# Designing a minibinder for a SorC-family regulator

The binder covers a surface of exposed strands and neighbouring helices on a putative SorC-family transcriptional regulator from Gammaproteobacteria, possibly a single domain of the protein. All structures and outcomes here are computed, not measured, so any effect on binding may be mistaken.

Target: MALISAMNADGQCNYYDDVPLLLTRKIKAKYYQWPAPRYAQSADEYEMWCTNRLFRSVSGVAREADVIFVGIGPLGTQSPIFKDGFINQAQMDELTARGGIGEILGRFIDAQGDVVDSEINRMITSYDIRQSHCPRIAAACGEHKRPAILAALKGGWINGLVTDEHTARWLLTR

Starting binder: DDDDETRPIYYIFNGIVYEEIDPDRYRSYDENGNYIGETSDDILDDALSDATERQREKIREVLRALAELGFEDLFEDLIVS

Modelled complex:
Amino acid sequence: MALISAMNADGQCNYYDDVPLLLTRKIKAKYYQWPAPRYAQSADEYEMWCTNRLFRSVSGVAREADVIFVGIGPLGTQSPIFKDGFINQAQMDELTARGGIGEILGRFIDAQGDVVDSEINRMITSYDIRQSHCPRIAAACGEHKRPAILAALKGGWINGLVTDEHTARWLLTR
Amino acid sequence: DDDDETRPIYYIFNGIVYEEIDPDRYRSYDENGNYIGETSDDILDDALSDATERQREKIREVLRALAELGFEDLFEDLIVS
């Protein structure tokens, strides 16, 4: 098993109370840091990362996965992706204006589960889980994530979910 | 008794919702919320019957680890093989 963590624009992984680090220790997984910032700063930088040998190697670990677990994040000033410095205010305002309501591995989606037409989604370096045909399971709970969870299910991003009772009941009434 | 954990976990696989009642006992519902039935079997054998046993074992290992950590919520950037 392999666990892969993200890096923000300043080169930081959020190692404090991170589930990835704790989970890695518990299941004795190999730990990988994704060898590029979550978002490239330009098309030229994006191309540089995508052709880098180390990037291809870690991307191969993700591509060969026969089981995937991911988080789902909301969009907004209280969202971890904003608070942890992956996106700035201007980027968040653009995503919101274009209908963004959440993200999967930093790829922003609207209420229908479609990728938001935005520069930041064109510069994303994360693995696109839509390429995989294996079980793709989100572990996500809480009221603030419910619209994003529904969108991920509608868009076929995930075919499994671990969640809380209130979220599950909410989803069933939709 | 000792299966009285107060944190029921819900699993959704391929449109079927599984409500954990007891450690090996689940109620299932379709995507419209209609009750299907109960099972005392491992839900992955049913819900992911077309997956390999190795894939199901990996899923069980991760789900157990998440439950032991008391964490049902992942932030970002977790890919498991």

The binder's first strand pairs with target residues L161 and T163, its second helix lies across target L23, V67 and F69, and the following loop reaches target R38 and K145. Each design is made from, and compared with, the reference: the best design up to that point, initially the starting binder.

## 1. Positions 10 and 61

Swapping Y to F at position 10 and E to S at position 61 is predicted to be neutral. The ring stays against target E165 and A168 but loses its hydrogen bond to R169, while the serine only grazes target I27. Neither lost contact seems essential, and the reference stands.

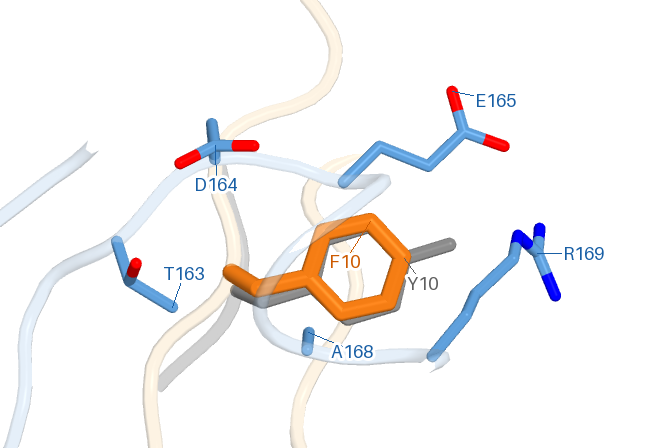
Y to F at position 10 near target E165, A168 and R169, with the old side chain gray, the new one orange and target residues blue. Only one of the repeated predictions is pictured each time, with dashes for its possible hydrogen bonds; the text counts only contacts that most of the models share.

## 2. Positions 10 and 76

With Y to W at position 10 and E to Q at position 76, the design ranks higher and becomes the reference. The larger ring lies against target R169 as well as E165 and A168. The old glutamate formed a salt bridge with target R38 but sat close to the like charge of E103; glutamine hydrogen-bonds to both and touches L105. Broader ring contact and relief of repulsion are both plausible contributors.

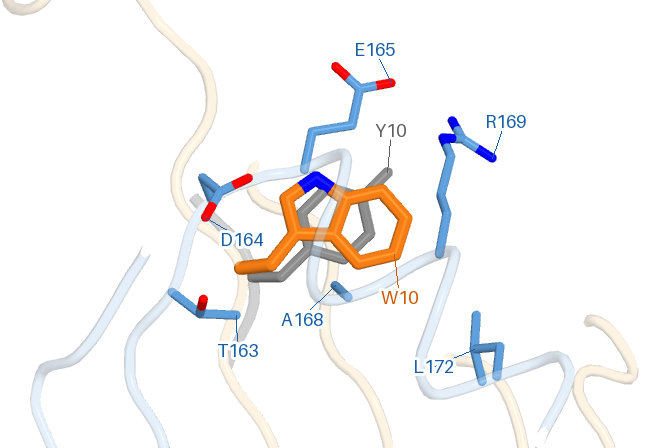
Y to W at position 10, with target E165, A168, R169 and L172.

## 3. Positions 9 and 59

The modelled interface deteriorates sharply with I to H at position 9 and I to R at position 59. Position 9 is peripheral with either residue. Binder I59, however, sits among target V67, F69, P135 and I137, and arginine keeps only V67 while reaching the backbone of D66. A charge probably suits this hydrophobic patch poorly, and both swaps are dropped.

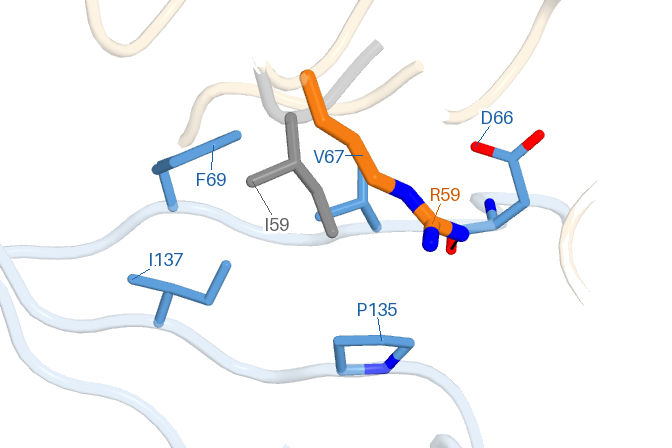
I to R at position 59, with target D66, V67, F69, P135 and I137.

## 4. Positions 63 and 71

Changing L to A at position 63 and F to V at position 71 gives a design that ranks lower. Position 63 exchanges target F69 for V162. The ring at 71, which in the reference touches target A139, C141, V162 and T163, gives way to a valine against V19. Two smaller side chains may leave the interface underfilled; neither is kept.

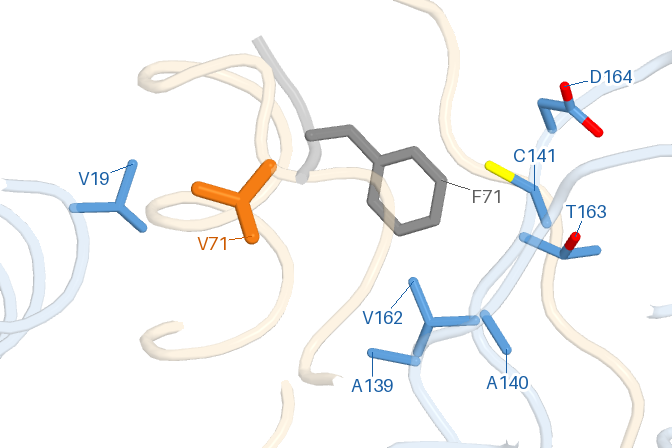
F to V at position 71, with target V19, A139, C141, V162 and T163.

## 5. Positions 9 and 71

I to L at position 9 with F to W at position 71 ranks level with the reference, which stays. Leucine makes firmer contact with target V162, while tryptophan abandons the phenylalanine's contacts and merely brushes target V19. Those contacts therefore look dispensable, which casts some suspicion on position 63 in the previous design.

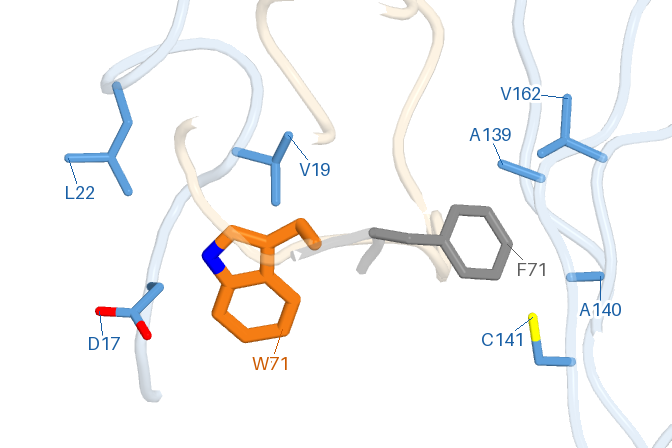
F to W at position 71, with target V19, L22, A139, C141 and V162.

## 6. Positions 59 and 79

A much weaker binder is expected from I to L at position 59 and I to Q at position 79, and both are discarded. Leucine retains target V67 and I137 but loses F69 and P135. Binder I79 had lain among target M1, L3, L23, I27 and F69, pairing its backbone with F69. Glutamine holds no lasting contact and the binder shifts on the target, suggesting the loss of a hydrophobic anchor.

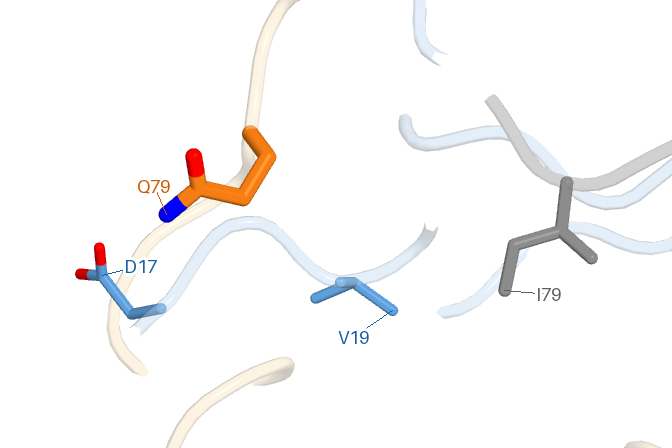
I to Q at position 79, with the old binder superimposed on the new pose and target D17 and V19 drawn.

## 7. Positions 75 and 76

The ranking is essentially unchanged by F to Q at position 75 and Q to R at position 76. Position 75 touches the target only lightly either way. Arginine gives up the hydrogen bonds to target R38 and E103 for a salt bridge with D84 and contact with F86. The exchange appears even, so the reference remains.

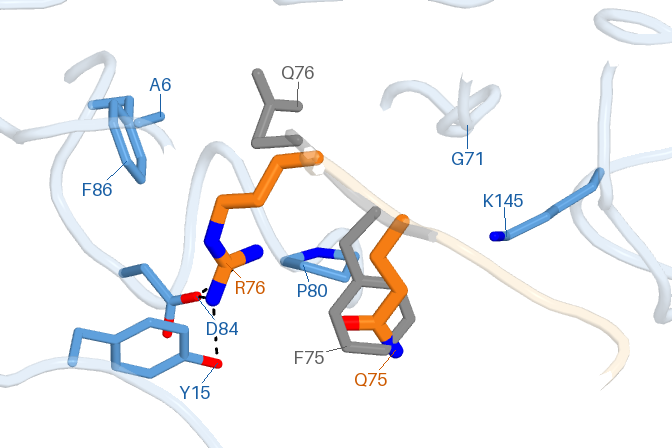
Q to R at position 76 and F to Q at position 75, with target G71, P80, D84, F86 and K145.

## 8. Positions 58 and 59

Together, K to R at position 58 and I to A at position 59 are predicted to be deleterious. Arginine fails to keep the lysine's salt bridge with target D66, and alanine hardly reaches target V67, F69 and I137. Either loss could explain the result, and neither swap is retained.

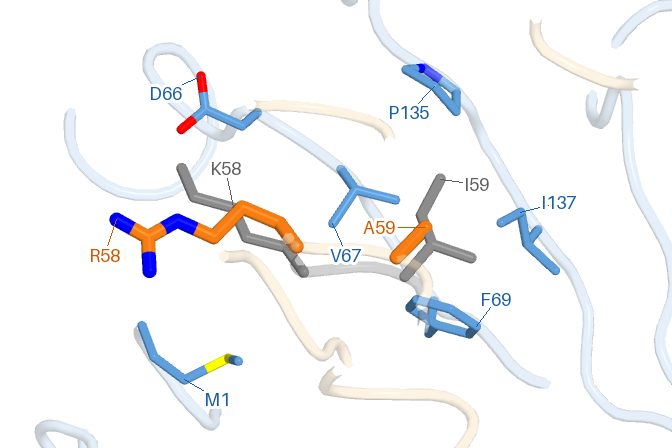
I to A at position 59 and K to R at position 58, with target D66, V67, F69, P135 and I137.

## 9. Positions 11 and 55

Y to M at position 11 and Q to F at position 55 rank far lower and are set aside. Methionine still meets target V162. Phenylalanine cannot supply the glutamine's hydrogen bond to the backbone of target D66, and the salt bridge from binder K58 disappears too. Disruption around D66 is a likely cause, although losing the tyrosine may also matter.

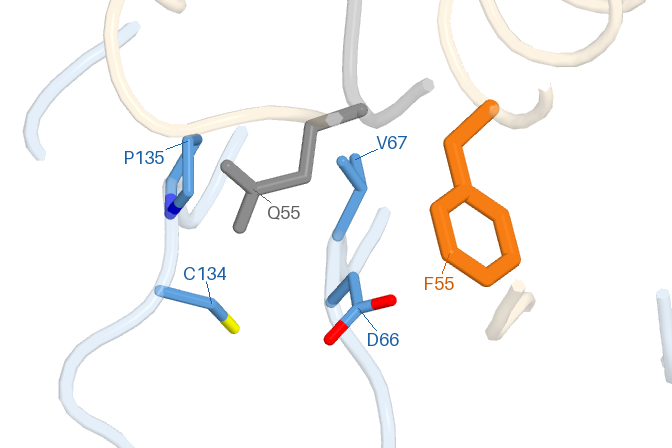
Q to F at position 55, with target D66, V67, C134 and P135.

## 10. Positions 68 and 81

With E to W at position 68 and S to K at position 81, the modelled interface deteriorates. Tryptophan rests against target K26 but cannot replace the salt bridge. Lysine touches target A65 and keeps the backbone pairing with V67, yet loses the serine's hydrogen bonds to D66. The new contacts apparently do not repay the polar ones, and the reference holds.

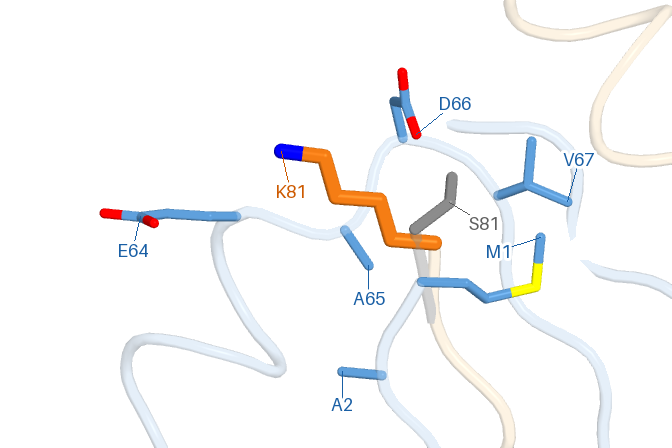
S to K at position 81, with target A65, D66 and V67.

## 11. Positions 59 and 61

I to E at position 59 plus E to R at position 61 is predicted to be strongly deleterious. Arginine adds a hydrogen bond to the backbone of target K26, but glutamate loses target P135 and I137, and binder Q55 lets go of D66 and V67. Placing a charge against target V67 and F69 is the likelier problem. Both swaps are dropped.

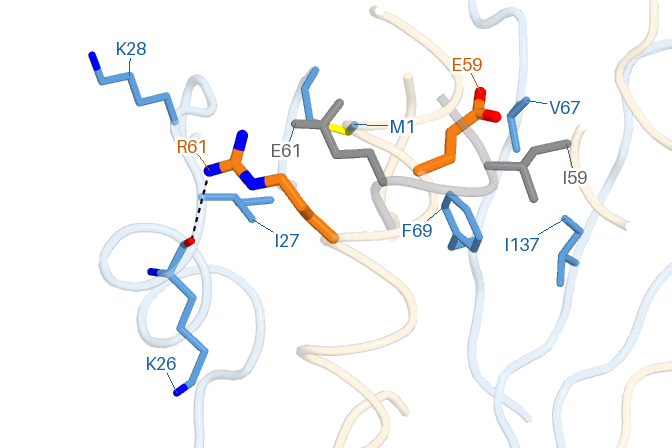
I to E at position 59 and E to R at position 61, with target K26, I27, V67, F69 and I137.

## 12. Positions 66 and 72

The modelled interface improves with L to I at position 66 and E to P at position 72, making this the new reference. The contacts do not explain why: isoleucine touches target L23 more lightly than leucine did, and proline meets target V19 as glutamate did. Proline might stiffen the loop, and binder F75 gains contact with target F86.

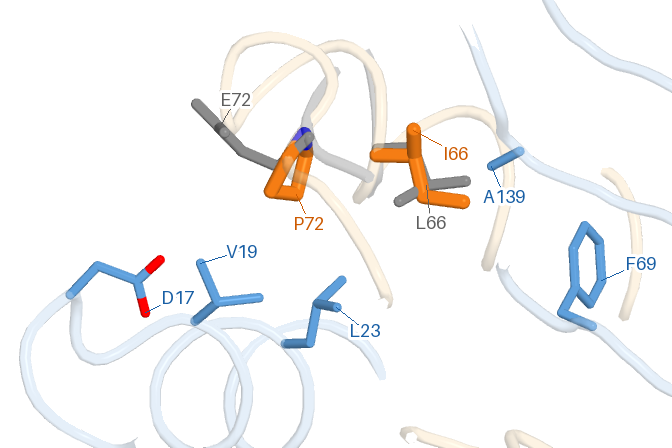
E to P at position 72 and L to I at position 66, with target V19, L23, F69 and A139.

## 13. Positions 7 and 59

R to Q at position 7 with I to M at position 59 ranks lower and is not kept. Position 7 has no persistent target contact before or after, and methionine reaches the same target residues as isoleucine. The more flexible side chain may fit less well, but binder E19 also ends up near the like charge of target E165, so the cause is uncertain.

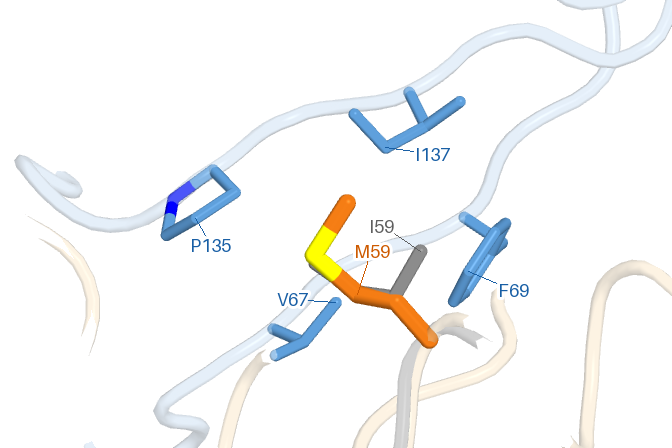
I to M at position 59, with target V67, F69, P135 and I137.

## 14. Positions 8 and 76

Swapping P to H at position 8 and Q to F at position 76 leaves the ranking about the same, and the reference stays. Position 8 remains marginal. Phenylalanine loses the hydrogen bonds to target R38, E103 and G106 and settles against P80, I81 and F86, while binder F75 loses the latter two. Hydrophobic contact seems able to substitute for the polar network.

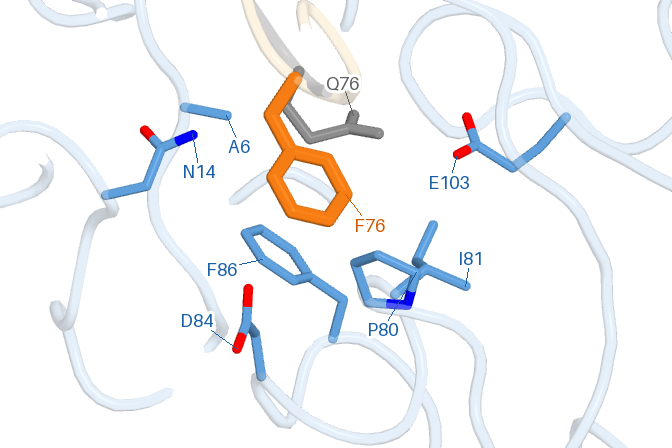
Q to F at position 76, with target P80, I81, F86 and E103.

## 15. Positions 51 and 75

A to E at position 51 and F to E at position 75 are expected to give a stronger binder, which becomes the reference. The longer side chain at 51 reaches target P135, where alanine made no steady contact. Glutamate at 75 keeps target P80, but loses I81 and F86 and approaches the like charge of D84. That looks unfavourable, so the contacts account poorly for the gain.

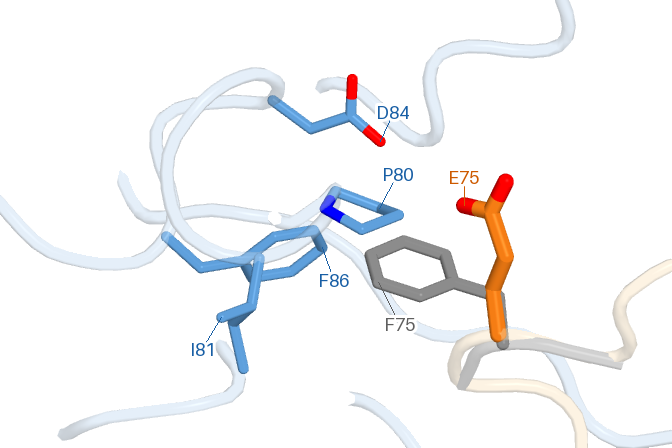
F to E at position 75, with target P80, I81, D84 and F86.

## 16. Positions 11 and 17

The design carrying Y to D at position 11 and V to I at position 17 ranks far lower and is discarded. Isoleucine preserves the contact with target L172, whereas aspartate only skims target L161 and V162. Removing the ring from V162 is the more probable cause, consistent with design 9.

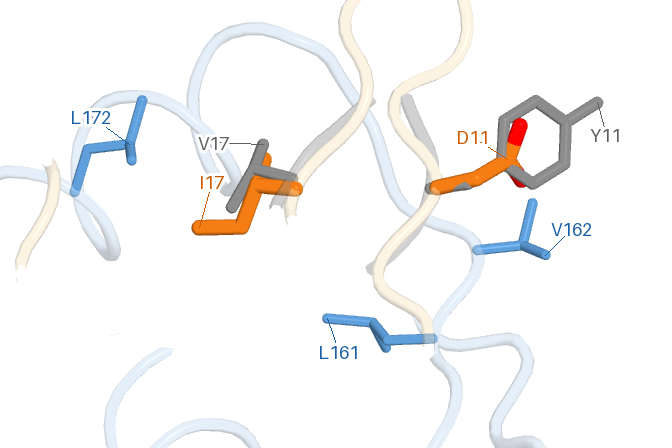
Y to D at position 11 and V to I at position 17, with target L161, V162 and L172.

## 17. Positions 76 and 78

Q to H at position 76 and L to D at position 78 are predicted to weaken binding, so neither is kept. Histidine moves toward target P80 and F86, losing the hydrogen bonds to E103 and G106. Aspartate loses both the backbone pairing and the side-chain contact with target I4. Since position 76 tolerates other residues, the disturbed strand at 78 seems more to blame.

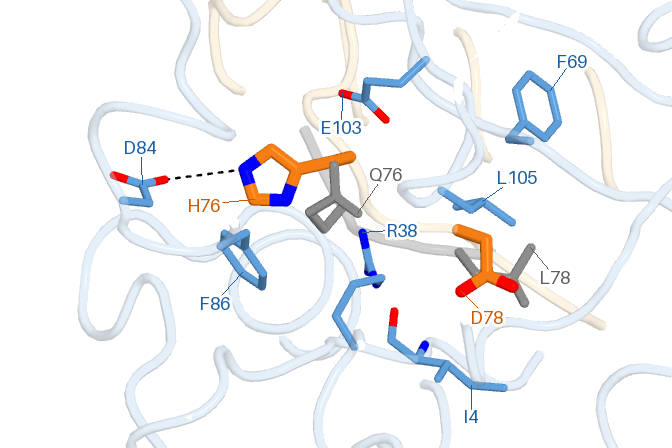
Q to H at position 76 and L to D at position 78, with target I4, R38, F86, E103 and L105.

## What the target wants

Design 15 is the best overall, ranking far higher than the start, with a confidently predicted interface. It carries W10, E51, I66, P72, E75 and Q76.

Final binder: DDDDETRPIWYIFNGIVYEEIDPDRYRSYDENGNYIGETSDDILDDALSDETERQREKIREVLRAIAELGFPDLEQDLIVS

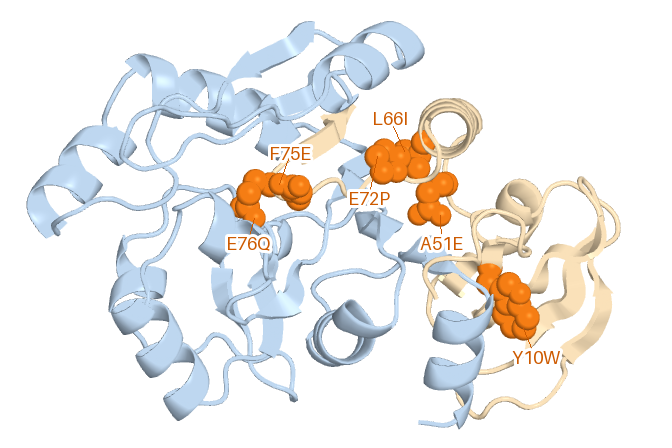
The final complex, with the target pale blue, the binder pale orange and side chains that differ from the start as orange spheres.

The predictions favour a binder that pairs backbones with the target through positions 10 to 14 and 78 to 81, with hydrophobic side chains filling the surface alongside. Binder I59 suits the patch of target V67, F69, P135 and I137, and every design replacing it ranks lower. Binder I79 against target L3, L23 and F69, L78 against I4, and Y11 against V162 also look worth preserving, as does an aromatic ring at position 10 beside target R169.

Around this core, the models favour binder Q55, K58 and S81 as polar partners for target D66, and E68 opposite target K26. Binder position 76 accepts glutamine, arginine or phenylalanine, each apparently preferable to an acid beside target E103, and position 75 need not be aromatic. The changes to avoid are charged or polar residues at binder positions 11, 59, 78 and 79, smaller side chains in the hydrophobic core, and swaps that break the bonds to target D66. Because the swaps come in pairs, each of these preferences remains an inference.